The binder covered a patch of strands and adjoining loops on an SCP2 domain-containing protein from a Gammaproteobacteria bacterium. This surface mixed small nonpolar side chains and accessible backbone with several charged groups. The binder was a nanobody, and residues are numbered sequentially along each chain rather than by an antibody scheme.

Target sequence: MDGKQVNKMADQRQAGTSYQLAQEIFVQGLAGDPANREFMGRHNRTIQFEIEGEPPFIVEVRDGRVAMREGVLADPDLGVKANPDVFRQVFRGLMSPGEAWMDDKWWVGGAFSDYVGTSWMMRLIKAGIRSRMQQIW

Starting nanobody: EVQLVESGGGLVQPGGSLRLSCAASGYPVSSDTMGWYRQAPGKGREFVAAITRGGGTVYADSVKGRFTISRDNSKNTVYLQMNSLRAEDTAVYYCAAIDWGRPWITYWGQGTQVTVSS

Nothing here was measured: the structures were computed, and each effect reflects how a predicted interface was rated.

In the starting model, the binder's framework and CDR2 met the target's Pro56 and its stretch from Glu70 to Ala74. CDR3 lay across the strands bearing target Gln48, Glu50, Lys81 and Trp107. Each round tested one binder edit against the incumbent, the best design up to that point.

## Round 1: Thr33 in CDR1

The edit p.Thr33Ala was predicted to impair binding severely. Threonine had rested against target Val72, which alanine only grazed, and binder Trp100 also lost touch with target Gly79. The branched side chain probably filled space that a lone methyl group could not.

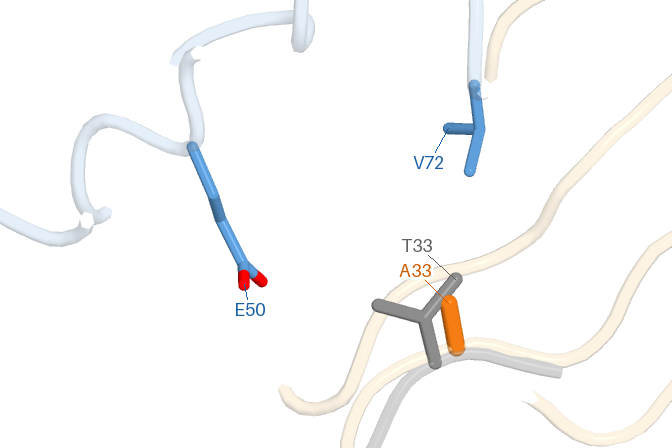
The site of p.Thr33Ala beside target Glu50 and Val72, with the old side chain in gray, the new one in orange and target residues in blue. Throughout, dashed lines are the polar contacts of just the one model drawn; the discussion ignores those that don't recur across predictions.

## Round 2: Val58 in CDR2

With p.Val58Ala, binding was predicted to improve. Valine had touched target Pro56, Glu70 and Gly71. Alanine gave up Gly71 but kept the others, and the backbone of binder Tyr59 gained a hydrogen bond to Glu70. The smaller side chain may have let this strand settle closer to the target. The variant became the incumbent.

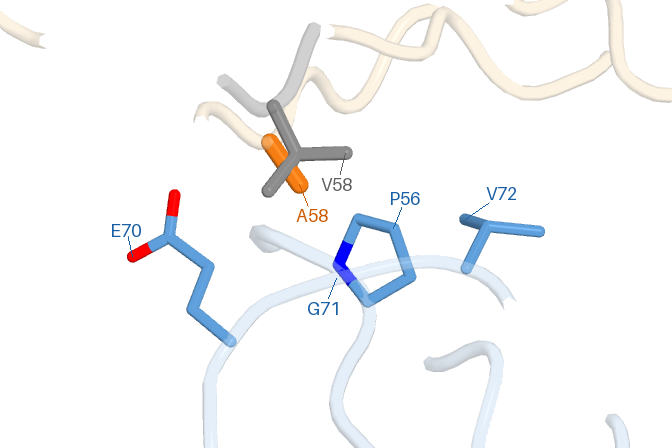
The edit p.Val58Ala with target Pro56, Glu70, Gly71 and Val72.

## Round 3: Asp32 in CDR1

Predicted binding was essentially unchanged by p.Asp32Tyr, which was not kept. Aspartate had formed a salt bridge with target Lys81 while lying near the similarly charged Glu50. Tyrosine made no persistent contact, and binder Arg53 now approached Lys81, pairing positive charges. An attraction and a repulsion disappeared together and may have roughly cancelled.

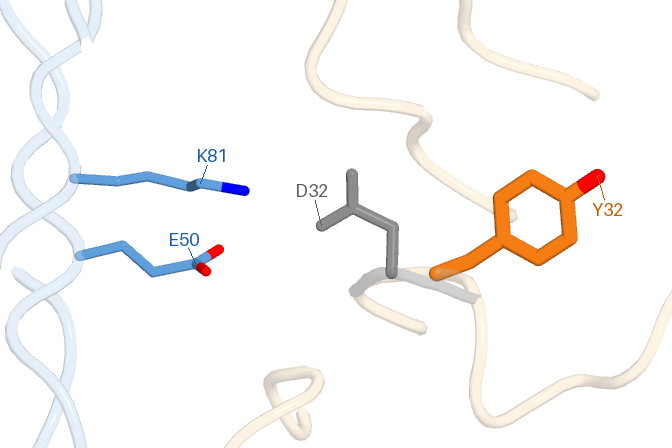
The edit p.Asp32Tyr near target Glu50 and Lys81.

## Round 4: Thr33 in CDR1

A large loss of predicted binding followed p.Thr33Pro. In the incumbent's model, threonine both touched target Val72 and hydrogen-bonded to Glu50. Proline preserved only the Val72 contact, and the bond from binder Tyr59 to target Glu70 vanished. Touching Val72 was apparently insufficient: proline lacks a hydroxyl group and also constrains the backbone.

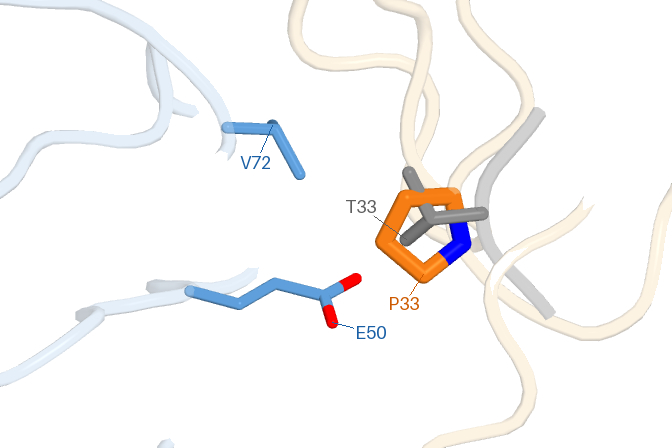
Binder position 33 in p.Thr33Pro, with target Glu50 and Val72.

## Round 5: Thr52 in CDR2

The edit p.Thr52Tyr was predicted to weaken binding greatly. Threonine had fitted against target Glu50 and Pro56, whereas the variant could not be placed reliably on the target. Its contacts were therefore unknown, though an aromatic ring may simply have been too large for the space.

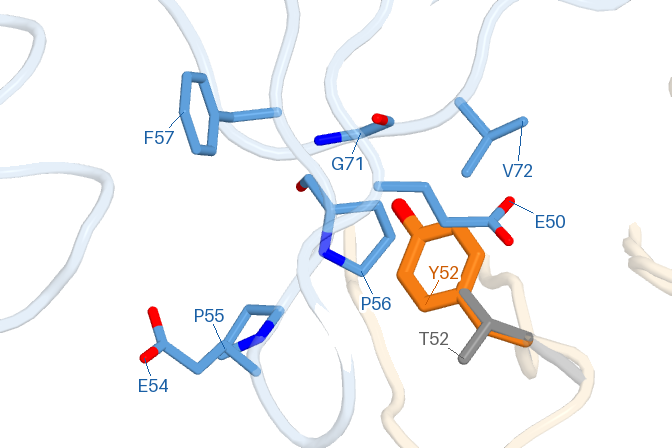
The p.Thr52Tyr variant laid onto the earlier design's pose, with target residues including Glu50, Pro56 and Val72.

## Round 6: Asp32 in CDR1

Introducing p.Asp32Asn made no appreciable difference to predicted binding, and the incumbent stood. The neutral amide exchanged the salt bridge with target Lys81 for a hydrogen bond and removed the repulsion from Glu50. As with tyrosine, the result suggested that a charge between these opposing neighbors brought little net benefit.

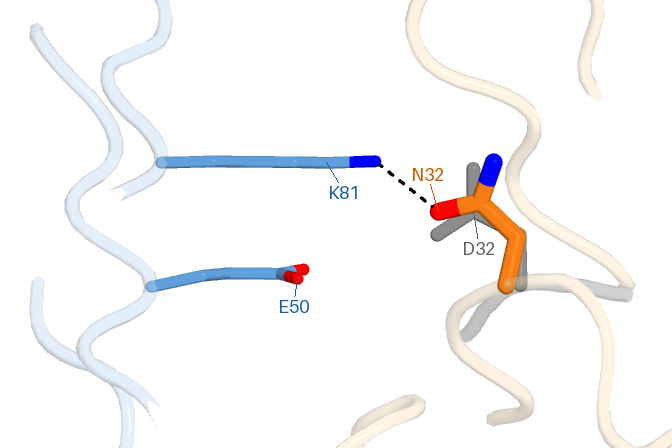
The edit p.Asp32Asn beside target Glu50 and Lys81.

## Round 7: Thr106 in CDR3

Binding was predicted to suffer badly from p.Thr106Met. Threonine had hydrogen-bonded to the backbone of target Ala74; methionine merely leaned against that residue. Other contacts also disappeared, those of binder Thr33 with Val72, Trp100 with Val80 and Trp108 with Ala74. The short polar side chain may have held the surrounding interface in register.

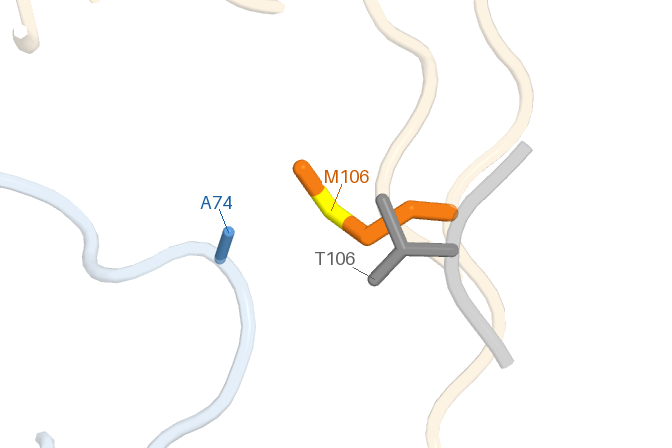
The edit p.Thr106Met next to target Ala74.

## Round 8: Gly56 in CDR2

The edit p.Gly56Asn left predicted binding about where it was and was set aside. Glycine had only brushed target Gly53, Glu54 and Pro56, while asparagine made fuller contact with Gly53 and Glu54. Any benefit may have been offset by the cost of partly shielding an amide from water without giving it a hydrogen-bond partner.

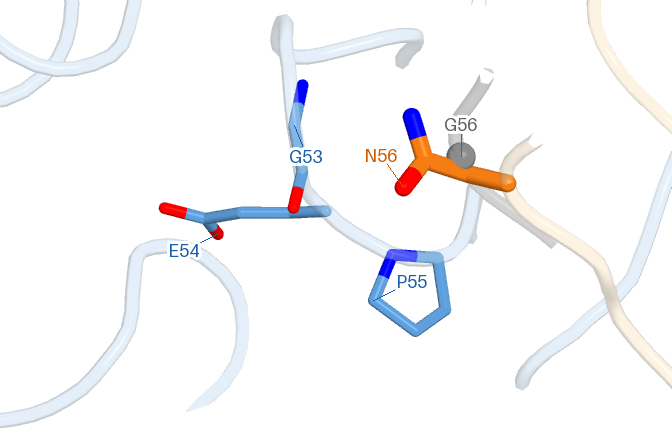
The edit p.Gly56Asn with target Gly53, Glu54 and Pro55.

## Round 9: Trp100 in CDR3

For p.Trp100Arg, the prediction was sharply impaired binding. Tryptophan had spread over target Gln48, Glu50, Gly79, Val80, Lys81 and Trp107. Arginine formed a salt bridge with Glu50, hydrogen-bonded to the backbone of Leu73 and Ala74, and touched Pro76 and Lys81, while binder Thr52 lost contact with Glu50. The new polar bonds apparently could not replace a broad, flat ring covering the strands.

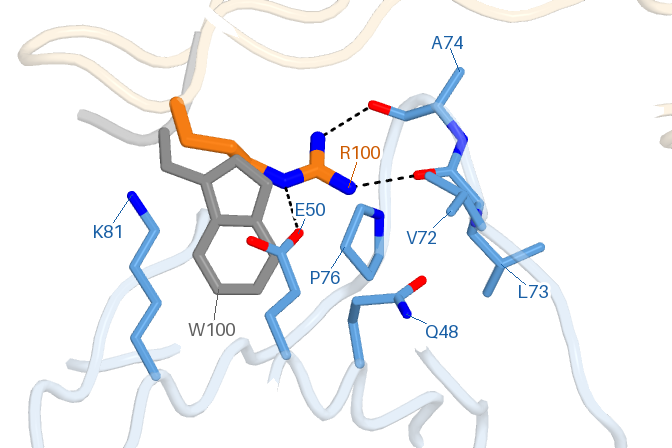
The edit p.Trp100Arg among target residues including Glu50, Leu73, Ala74 and Lys81.

## Round 10: Gly56 in CDR2

The edit p.Gly56Ala was predicted to improve binding. Alanine turned glycine's glancing approach into firm contact with target Gly53 and Glu54, and binder Arg102 gained contact with target Trp107. Asparagine had reached the same loop, so the advantage perhaps lay in filling a small gap without burying a polar group. This design, retaining Ala58, became the incumbent.

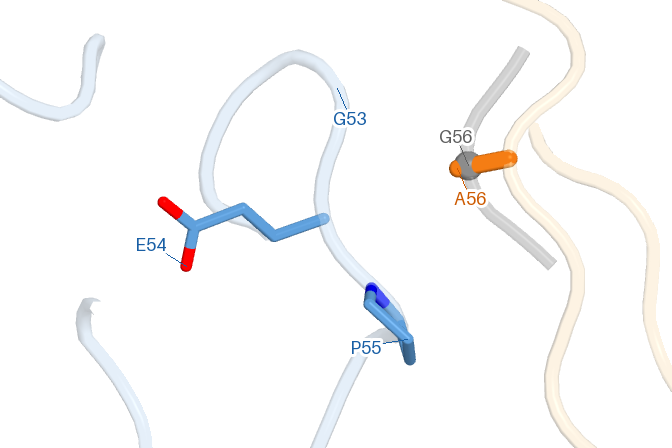
The edit p.Gly56Ala beside target Gly53, Glu54 and Pro55.

## Round 11: Ile105 in CDR3

No real shift in predicted binding accompanied p.Ile105Thr, so isoleucine stayed. Neither side chain engaged the target consistently, which probably explained why the change in polarity mattered so little.

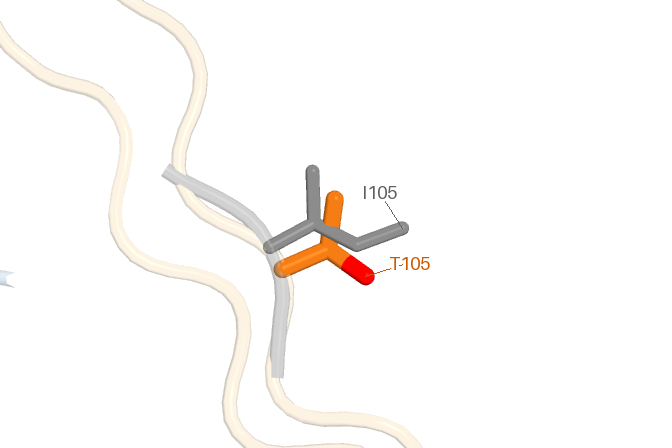
The edit p.Ile105Thr, with no target residue close enough to be drawn.

## Round 12: Thr106 in CDR3

The edit p.Thr106Trp was predicted to impair binding heavily. Tryptophan lay against target Leu73, Ala74 and Pro76 but forfeited the hydrogen bond to the Ala74 backbone. Binder Thr33 and Trp100 gained hydrogen bonds to Glu50, and Trp100 reached Pro76, yet Thr33 lost Val72, Thr52 lost Glu50 and Trp100 lost Gly79. As with methionine, added bulk seemed to disturb the fit while removing a useful polar anchor.

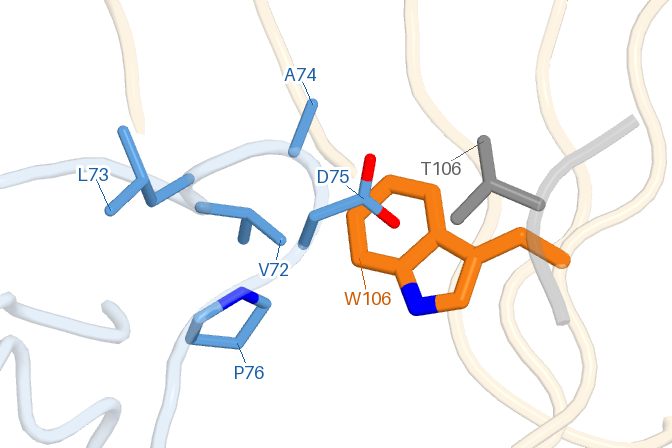
The edit p.Thr106Trp along the target stretch from Val72 to Pro76.

## Round 13: Ala56 in CDR2

Predicted binding fell steeply with p.Ala56Trp. Tryptophan touched target Gly53 and Glu54 just as alanine had, so the contacts did not explain the loss. A large ring may have been hard to accommodate beside this loop.

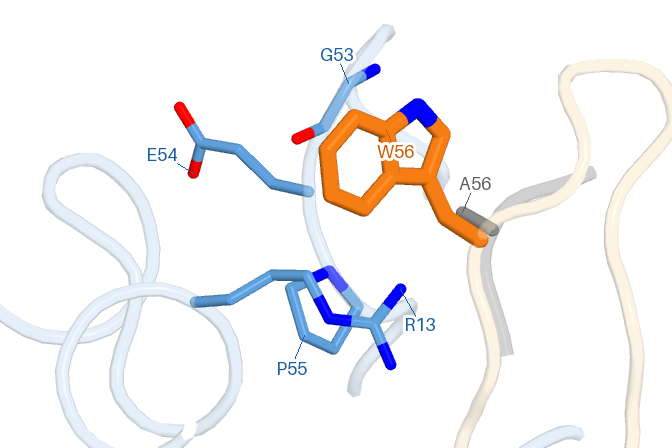
The edit p.Ala56Trp with target Arg13, Gly53, Glu54 and Pro55.

## Round 14: Thr57 in CDR2

The edit p.Thr57Ala was predicted to be neutral for binding and was not adopted. Both residues only skimmed target Pro55, Pro56 and Glu70, suggesting that this side chain contributed little despite lying between two sensitive positions.

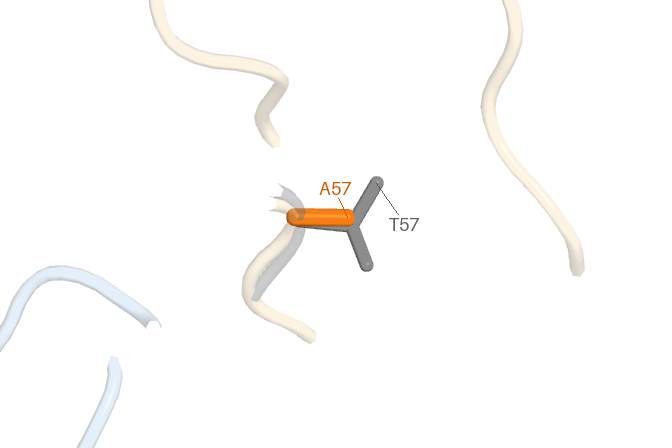
The edit p.Thr57Ala, with no target residue near enough to be shown.

## Round 15: Tyr59 in CDR2

With p.Tyr59Arg, predicted binding held steady, and the incumbent remained. The hydrogen bond to target Glu70 survived, as might be expected of one made by the binder's backbone. Arginine formed no salt bridge, and a new contact between binder Trp104 and target Gly79 brought no evident gain.

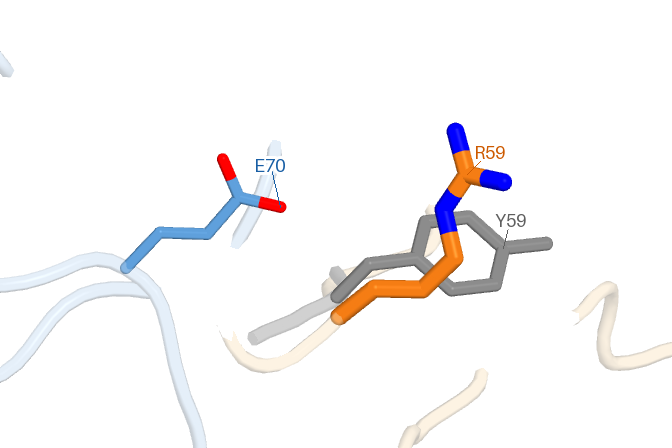
The edit p.Tyr59Arg near target Glu70.

## Round 16: Trp100 in CDR3

The edit p.Trp100Leu was predicted to impair binding. Of tryptophan's partners, leucine retained only target Lys81, to which its backbone also hydrogen-bonded. Binder Trp104 picked up Gln48 and Gly79, and Thr33 bonded to Glu50. These adjustments may have made the loss milder than with arginine, but nonpolar character alone did not seem to substitute for the ring's breadth.

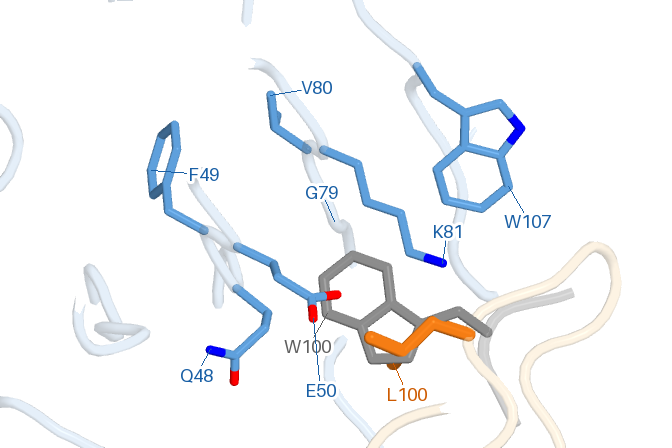
The edit p.Trp100Leu with target residues including Gln48, Glu50, Lys81 and Trp107.

## The resulting design

The best design was the incumbent from round 10, carrying p.Val58Ala and p.Gly56Ala. Its interface was modelled with confidence, and it was predicted to bind far better than the starting nanobody.

Final sequence: EVQLVESGGGLVQPGGSLRLSCAASGYPVSSDTMGWYRQAPGKGREFVAAITRGGATAYADSVKGRFTISRDNSKNTVYLQMNSLRAEDTAVYYCAAIDWGRPWITYWGQGTQVTVSS

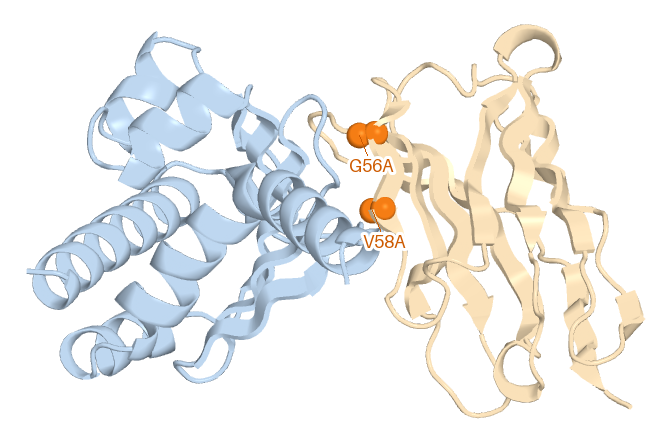
The whole final complex, with the target in pale blue, the binder in pale orange and the side chains changed by p.Gly56Ala and p.Val58Ala as orange spheres.

## What the target favored

The predictions favored a broad aromatic side chain at binder position 100, covering the strands around target Gly79, Lys81 and Trp107. They favored threonine at position 33 against Val72, at 52 against Glu50 and Pro56, and at 106, where it bonded to the Ala74 backbone. At 56 and 58, alanine best suited the target's Gly53–Glu54 loop and its surface around Pro56 and Glu70. Binder Tyr37, Phe47, Ala50, Lys64, Arg102, Trp104 and Trp108 also contributed contacts but were never varied.

Positions 32, 57, 59 and 105 tolerated the edits tried without predicted gain. The changes to avoid were bulky side chains at 52, 56 or 106, alanine or proline at 33, and trading the ring at 100 for arginine or leucine. Overall, the predictions favored close fit from small side chains around a large aromatic anchor.